# Substitutions in a minibinder against a bacterial acetyltransferase

The target was a bacterial acetyltransferase, or possibly one domain of it.

Target sequence: MQALAQFAPGATGVRVALHRWRGVRIGQRVFISTDVIVETAHPELVSIGDNVVLGVRSTIIAHFNDLTRQILGTRRYSVSIEDDVWIGPGAIILPGVTIGRGSVVTAGSVVSGSVPAMVVVQGNPARPIARCEVPLGSQSSATEFYRRLKPLRSSEEVTRA

Starting binder, 69 residues: SSFGFFSSEEEQFLQAFMENSRYFDSVEFIEEFIKQMKELAKKNPKLAEMIEAFIEFLEELLEVRKEEQ

A model of the two together, with the target as the first chain:
Amino acid sequence: MQALAQFAPGATGVRVALHRWRGVRIGQRVFISTDVIVETAHPELVSIGDNVVLGVRSTIIAHFNDLTRQILGTRRYSVSIEDDVWIGPGAIILPGVTIGRGSVVTAGSVVSGSVPAMVVVQGNPARPIARCEVPLGSQSSATEFYRRLKPLRSSEEVTRA
Amino acid sequence: SSFGFFSSEEEQFLQAFMENSRYFDSVEFIEEFIKQMKELAKKNPKLAEMIEAFIEFLEELLEVRKEEQ
Repeated sequence: MQALAQFAPGATGVRVALHRWRGVRIGQRVFISTDVIVETAHPELVSIGDNVVLGVRSTIIAHFNDLTRQILGTRRYSVSIEDDVWIGPGAIILPGVTIGRGSVVTAGSVVSGSVPAMVVVQGNPARPIARCEVPLGSQSSATEFYRRLKPLRSSEEVTRA
Repeated sequence: SSFGFFSSEEEQFLQAFMENSRYFDSVEFIEEFIKQMKELAKKNPKLAEMIEAFIEFLEELLEVRKEEQ
């Protein structure tokens, strides 16, 4: 029973199909875990690349209440999750954020600003804590990911490429 | 595993990394976590290579955090 549940792509396949029908742009080999919320009001503002994992209870928000709309404007709400990104359990992605290719958002993090490619971010606000040299997922083993993971100093900044 | 990218054991390890990263500003926590990972590697020869790779990252992190104290 556990193996069937673990290997039940139909459950994530149904979730992906439903979100595509709602207007979310979703690439190939995307895994959407249970209790994930993908922007309830404006699904067309969310774009998800290839080989992305959305962890259990993660939330993508591409809108705010009326006050935030006055400040940011409608077009600034879009959320883009690029290829090979892994979103940890319970993470929250806020409006206007781009999460760069191959990056990892750790469990429970709140992403209020765009994330460069190939970094691990943690916290609220989420900040880089390590640099990846290979992405998680489809082409790399977990061993290779950890072997090439490089810690960052707490004050270190990662510039956009 | 539930994701299909990794074995169940690899997924559990990734979850541990993801969930424990909130404590990576604590030298004391990192030191204890390394000890736990070393014991886990002894008990899990099949996963030892992956666990050792993670330990190497934690040891690098520990050095960085100690310098920041």

The site on the target combined loops bearing Trp86 and Thr106, a helix bearing Tyr146 and Arg147, and the stretch from Leu149 to Ser154. The binder met it with an N-terminal loop and helices 1 and 3. Structures and binding effects alike were a model's estimates, not measurements.

Each step altered the best design so far, called the reference. Substituted residues always belong to the binder.

## Step 1: Phe54→Tyr

Phe54, in helix 3, lay against target Tyr146. Following its replacement by tyrosine, the binder was predicted to bind less tightly, and the reference stood. Tyr54 kept the same partner, so the contacts did not explain the loss.

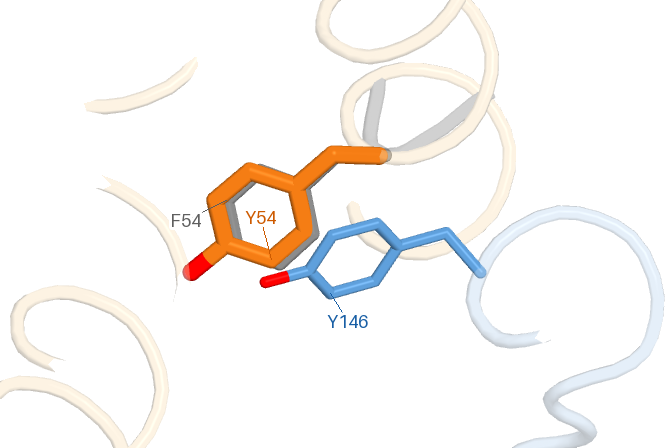
Phe54→Tyr beside target Tyr146, with the old side chain gray, the new one orange and target residues blue. Dashes in these pictures mark polar contacts in a single prediction; the description keeps to bonds found in a majority of the models.

## Step 2: Glu49→Asp

Glu49, in helix 3, touched target Thr143 and formed a salt bridge with Arg147. There was reason to expect that aspartate would leave binding about the same, and it was not adopted. The shorter side chain lost the bridge and only grazed Thr143, suggesting that this charge pair contributed little.

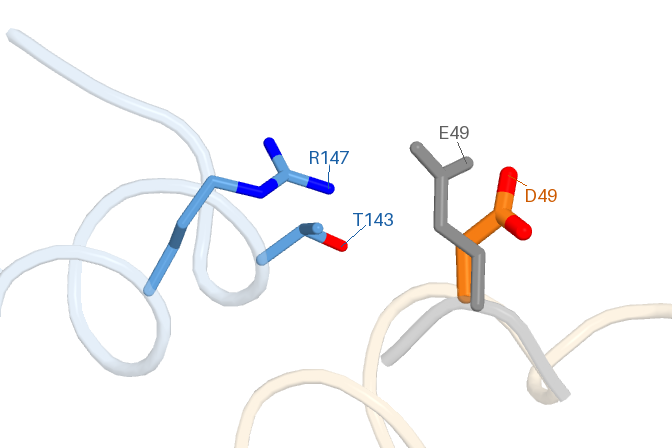
Glu49→Asp with target Thr143 and Arg147.

## Step 3: Ser8→Leu and Glu68→Thr

Ser8, in helix 1, had no lasting target contact, while Glu68, in helix 3, touched target Arg153 and hydrogen-bonded to Ser154. The double variant's predicted binding was impaired, and it was dropped. Leu8 found no partner, and Thr68 merely brushed Arg153. The lost hydrogen bonds were a plausible cause, though neither substitution was tested alone.

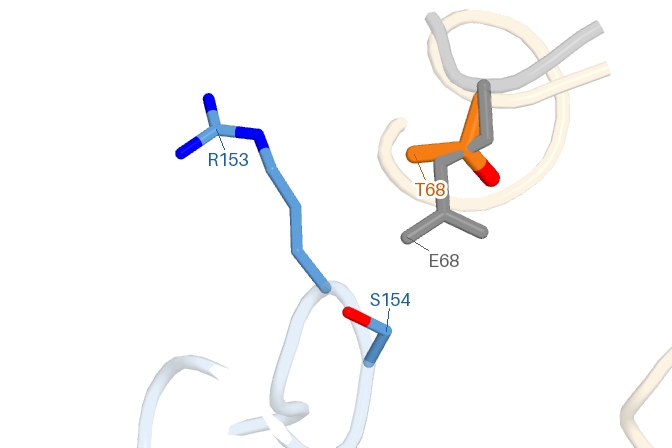
Glu68→Thr with target Arg153 and Ser154.

## Step 4: Phe17→Arg

Phe17, in helix 1, rested on target Tyr146 and Leu149. The computed verdict on arginine was strongly destabilizing for binding, so phenylalanine stayed. Arg17 made no stable contact, the binder shifted, and its Phe3 and Leu14 left target Trp86. A charged group probably could not replace the ring on this hydrophobic patch.

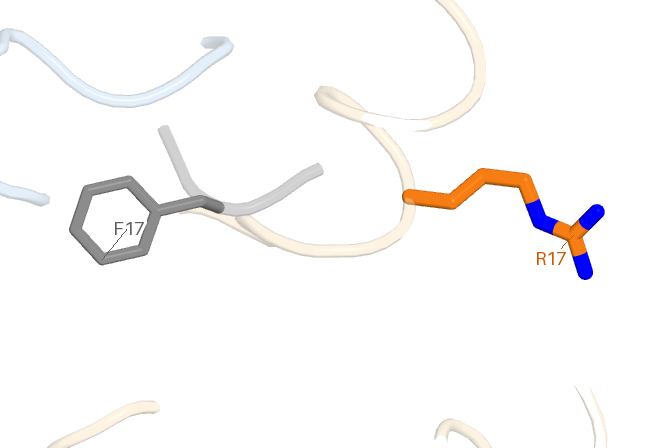
Phe17→Arg, with the old binder laid onto the new pose and no target residue close enough to draw.

## Step 5: Met18→Phe and Glu49→Asp

Met18, in helix 1, contacted target Trp86, Val104 and Thr106, while Glu49 paired with Arg147. After both substitutions, the model predicted looser binding, and the pair was discarded. Phe18 left Trp86 and added Gly88, Pro89 and Ala107, while Asp49 again lost the bridge. Since Asp49 alone had been neutral, the rigid ring was the likelier cause, despite its wider reach.

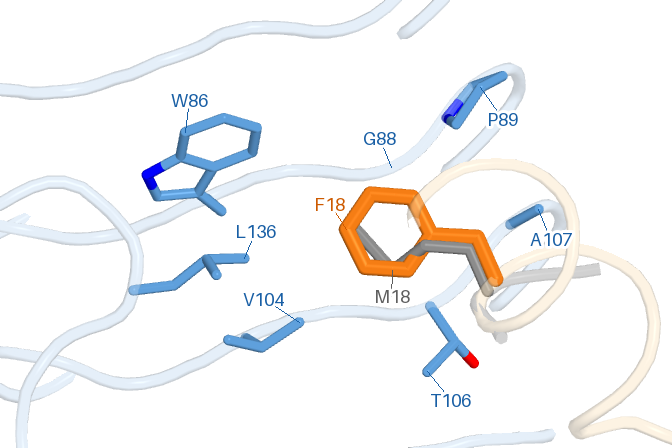
Met18→Phe among target Trp86, Gly88, Pro89, Val104, Thr106 and Ala107.

## Step 6: Phe13→His

Phe13, in helix 1, leaned on target Tyr146. Histidine was expected to strengthen binding, and this variant became the reference. His13 preserved the contact and added a hydrogen bond to Tyr146, while the binder's Leu14 exchanged target Trp86 for Tyr146. A ring with polar nitrogens probably suited a partner offering both an aromatic face and a hydroxyl.

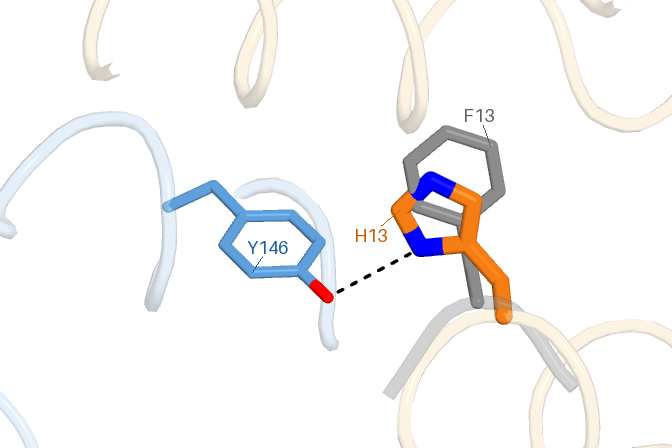
Phe13→His beside target Tyr146.

## Step 7: Gln15→Leu

Gln15, in helix 1, had no persistent partner in this reference. In predicted binding, the leucine variant was essentially unchanged, and it was not kept. Leu15 reached target Pro89, but the binder's Met18 lost target Val104, perhaps offsetting any gain.

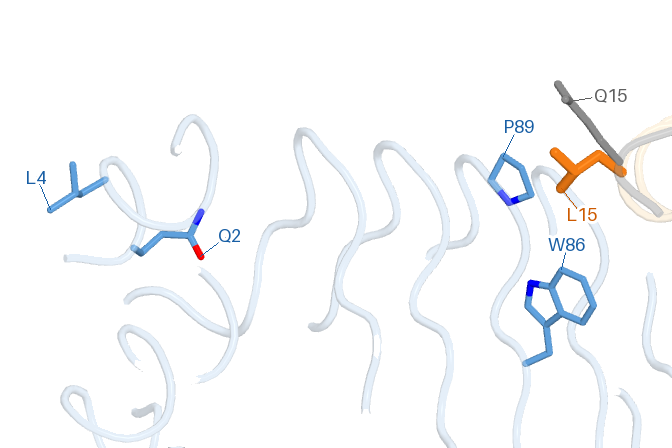
Gln15→Leu with target Gln2, Leu4, Trp86 and Pro89.

## Step 8: Met18→Tyr

Met18 now touched target Val104 and Thr106 and shared a backbone hydrogen bond with Ala107. Tyrosine was computed to be strongly destabilizing for binding and was rejected. Tyr18 hydrogen-bonded to Trp86 and touched Pro89 and Val104, but lost Thr106 and the backbone bond. Like phenylalanine, it may have been too bulky to sit as methionine did.

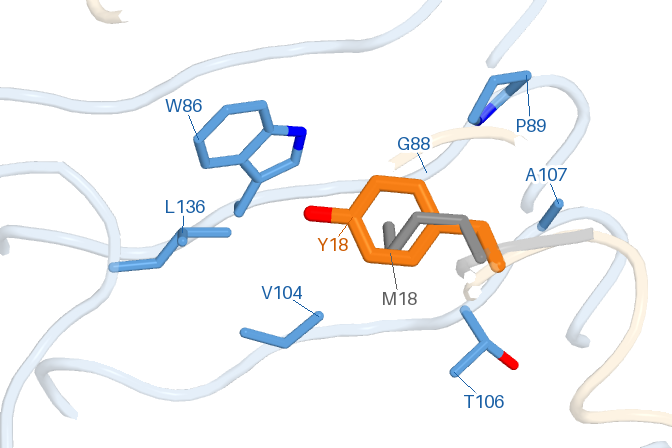
Met18→Tyr among target Trp86, Pro89, Val104, Thr106 and Ala107.

## Step 9: Met18→Ala

The same methionine, lying on target Val104 and Thr106, was shortened to alanine. This binder was predicted to bind far less tightly and was set aside. Ala18 retained Thr106 and the backbone bond to Ala107 but no longer reached Val104. A methyl group presumably left too much space unfilled.

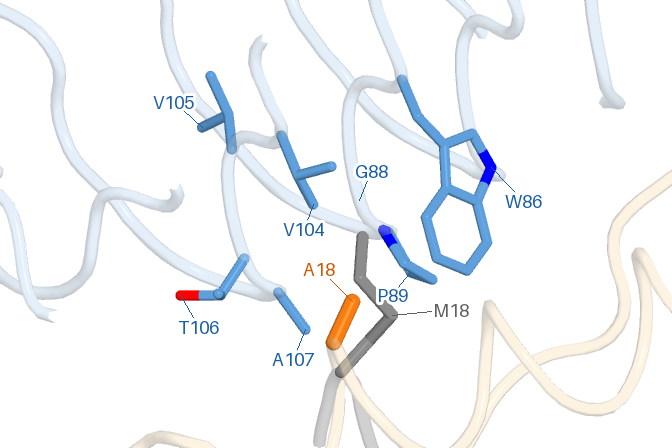
Met18→Ala among target Val104, Val105, Thr106 and Ala107.

## Step 10: Met18→Ile

Isoleucine, similar in size but branched, next replaced Met18 beside target Val104 and Thr106. There was reason to expect weaker binding, so methionine remained. Ile18 kept the backbone bond but traded both neighbors for Trp86, and the binder's Ser21 lost its hydrogen bond to target Thr106. Together, the variants suggested a need for a long, flexible, unbranched side chain.

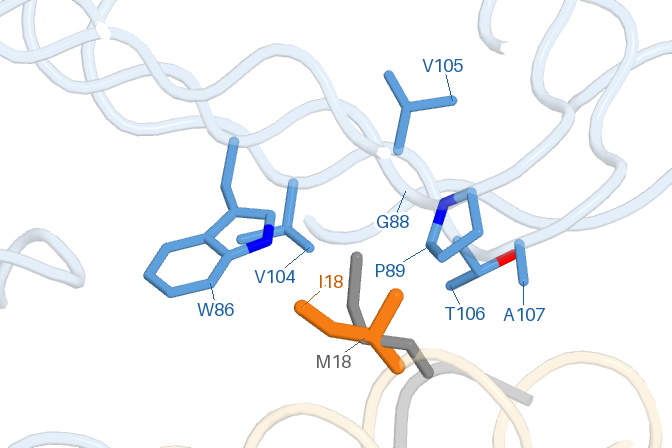
Met18→Ile among target Trp86, Val104, Thr106 and Ala107.

## Step 11: Glu60→Asp

Glu60, in helix 3, lay against target Pro151. Modelled binding was about the same with aspartate, and the reference held. Asp60 still touched Pro151, so the extra length was apparently unnecessary.

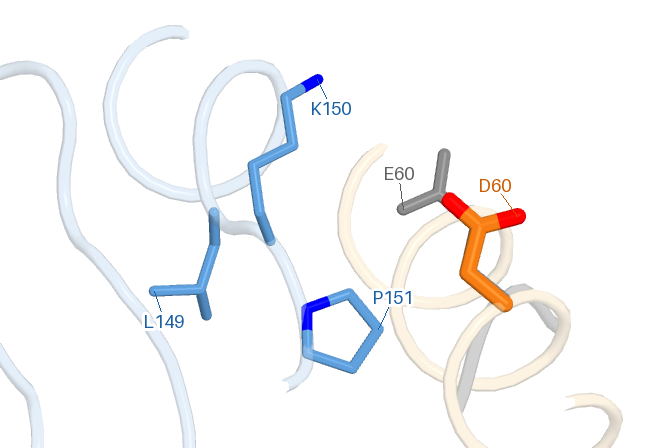
Glu60→Asp with target Leu149, Lys150 and Pro151.

## Step 12: Phe6→Tyr and Val64→Ile

Phe6, in the N-terminal loop, contacted target Trp86, Leu136, Gly137 and Ala142, while Val64, in helix 3, touched Arg153. The pair was predicted to be stabilizing for binding and became the new reference. Tyr6 exchanged Leu136 for Ser141 and hydrogen-bonded to the backbone of Gly137 and Ser140. The larger Ile64 reached Pro151 as well as Arg153. Either the new hydrogen bonds or the fuller packing could have helped, since neither substitution was isolated.

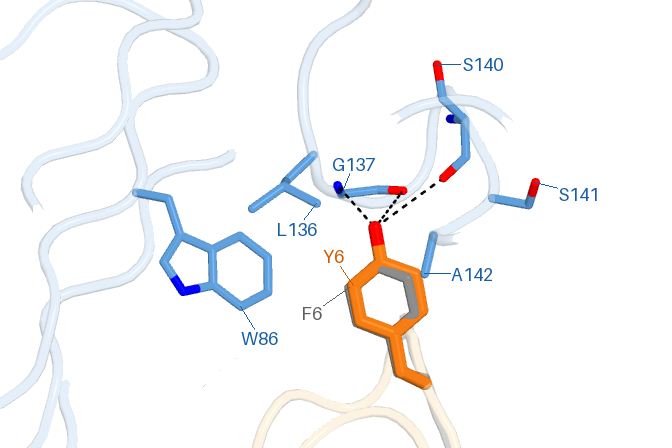
Phe6→Tyr among target Trp86, Leu136, Gly137, Ser140, Ser141 and Ala142.

## Step 13: Met50→Ile

Met50, in helix 3, spanned target Ala142, Thr143 and Tyr146. With isoleucine, predicted binding was far weaker, and the substitution was dropped. Ile50 lost Thr143, and the binder's Ala53 parted from target Tyr146 and Arg147. Branching near the backbone may have kept the two helices from sitting closely together.

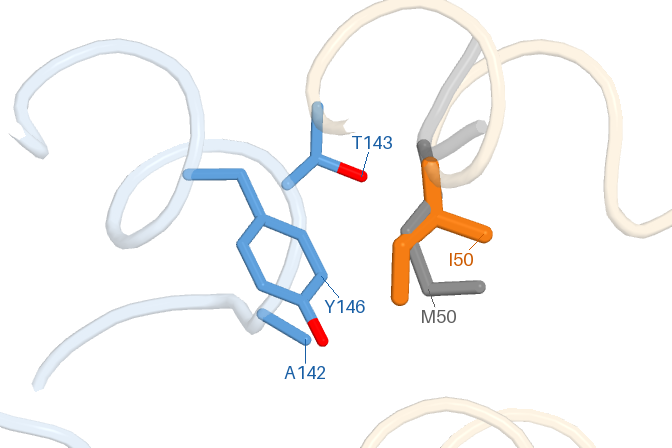
Met50→Ile with target Ala142, Thr143 and Tyr146.

## Step 14: Phe5→Trp and Phe54→Tyr

Phe5, in the N-terminal loop, touched target Gly137 and Ser138, and Phe54 still adjoined Tyr146. Together, the substitutions were expected to make binding neither stronger nor weaker, and neither was kept. Trp5 added Asn51, Val53 and Trp86, while Tyr54 stayed on Tyr146. The larger ring might have offset the cost of Tyr54 seen in step 1, but the reference had since changed, leaving this uncertain.

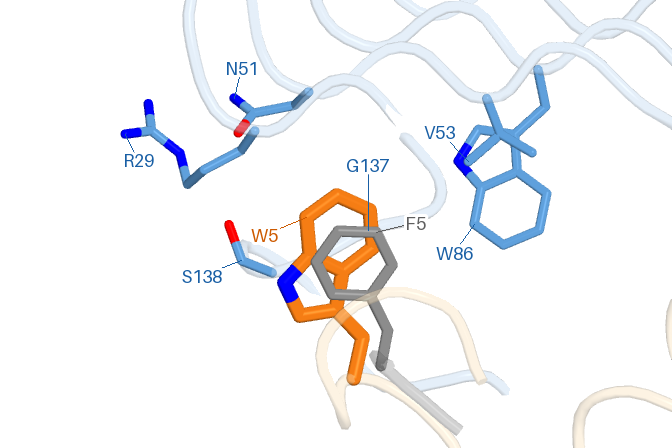
Phe5→Trp with target Asn51, Val53, Trp86, Gly137 and Ser138.

## Step 15: Phe3→Thr

Phe3, in the same loop, covered target Phe31, Val53 and Trp86. The threonine variant's computed binding was roughly unchanged, and it was not adopted. Thr3 lost only Trp86, while the binder's Phe5 gained target Val53. An aromatic ring therefore seemed dispensable at position 3.

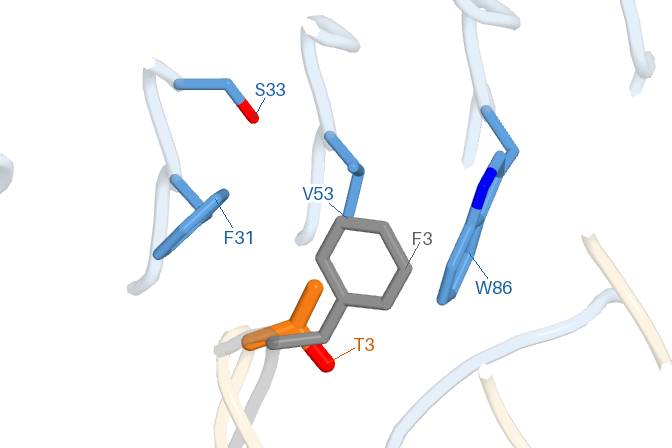
Phe3→Thr with target Phe31, Ser33, Val53 and Trp86.

## Step 16: Leu14→Ile

Leu14, in helix 1, touched target Leu136 and Tyr146. The predicted verdict on isoleucine was neutral for binding, so leucine stayed. Ile14 kept only Leu136, while the binder's Phe5 and Met18 gained target Val53 and Gly88, respectively. These small adjustments may have compensated.

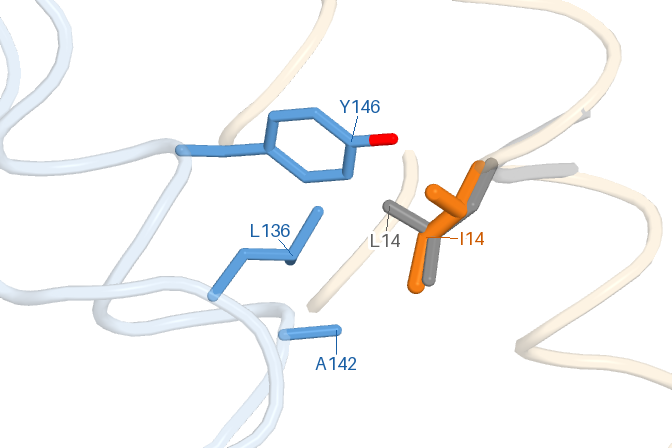
Leu14→Ile with target Leu136, Ala142 and Tyr146.

## Step 17: Asn20→Asp and Ser21→Ala

In helix 1, Asn20 had no regular target contact, and Ser21 hydrogen-bonded to target Thr106. Following both substitutions, the binder was predicted to bind less tightly, and the reference stood. Asp20 remained unpartnered, while Ala21 touched Thr106 without the hydrogen bond. The missing hydroxyl was a likely cause, but the added charge could not be excluded.

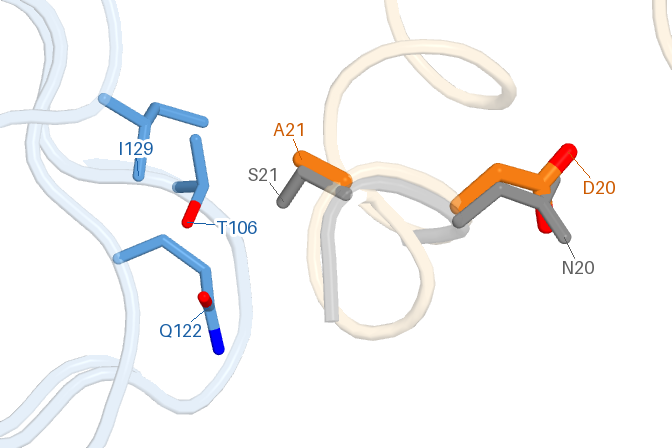
Ser21→Ala and Asn20→Asp with target Thr106, Gln122 and Ile129.

## Step 18: Gln15→Val

Gln15 by now rested on target Pro89. Valine was expected to leave binding much as before and was not retained. Val15 scarcely reached Pro89, and the binder's Tyr6 lost its packing against target Gly137. As with leucine, the result suggested a tolerant position at the interface's edge.

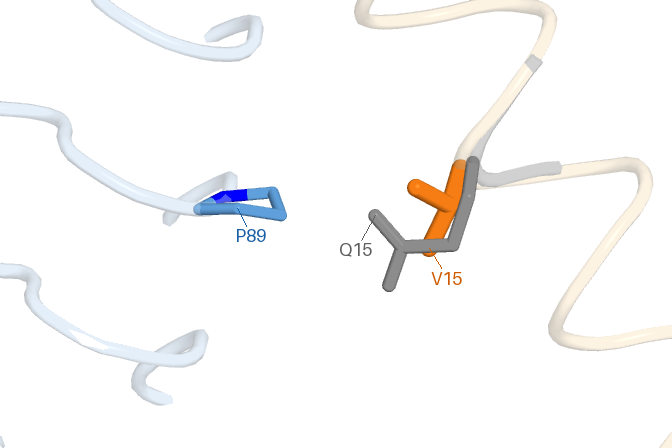
Gln15→Val beside target Pro89.

## The final design

The best design came from step 12 and carried Phe6→Tyr, Phe13→His and Val64→Ile. Its predicted binding was far better than the starting binder's, and its interface was modelled with confidence.

Final sequence: SSFGFYSSEEEQHLQAFMENSRYFDSVEFIEEFIKQMKELAKKNPKLAEMIEAFIEFLEELLEIRKEEQ

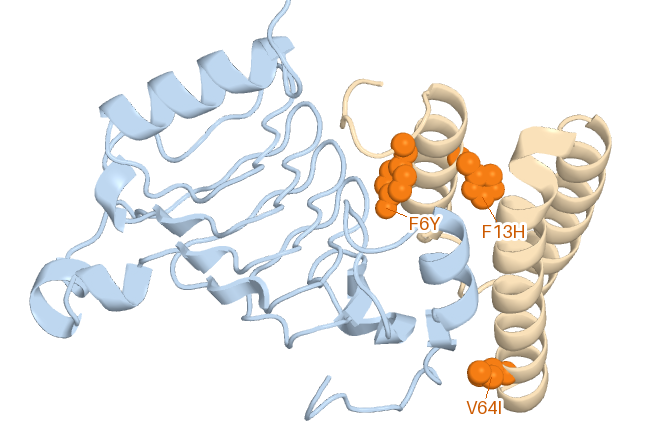
The final complex, with the target pale blue, the binder pale orange and side chains that differ from the start as orange spheres.

## What the predictions favored

Target Tyr146 was the hub of the interface. Around it, the predictions favored a hydrophobic ring at binder position 17, a hydrogen-bonding histidine at 13 and an unbranched methionine at 50, with some preference for phenylalanine over tyrosine at 54. Beside target Thr106, they favored methionine at 18 over every larger, smaller or branched replacement tried.

Tyr6, bonding to the target's loop backbone, and Ile64, reaching target Pro151, were favored as a pair. The binder's Ser21 and Glu68 seemed worth keeping for their hydrogen bonds, although that evidence came from double substitutions. Positions 3, 14, 15, 49 and 60 tolerated the replacements tried, without predicted gain.

The changes to avoid most were arginine at 17, tyrosine or alanine at 18, and isoleucine at 50. Overall, the predictions favored well-fitted side chains with polar groups that met a partner, while extra contacts alone did not ensure a gain.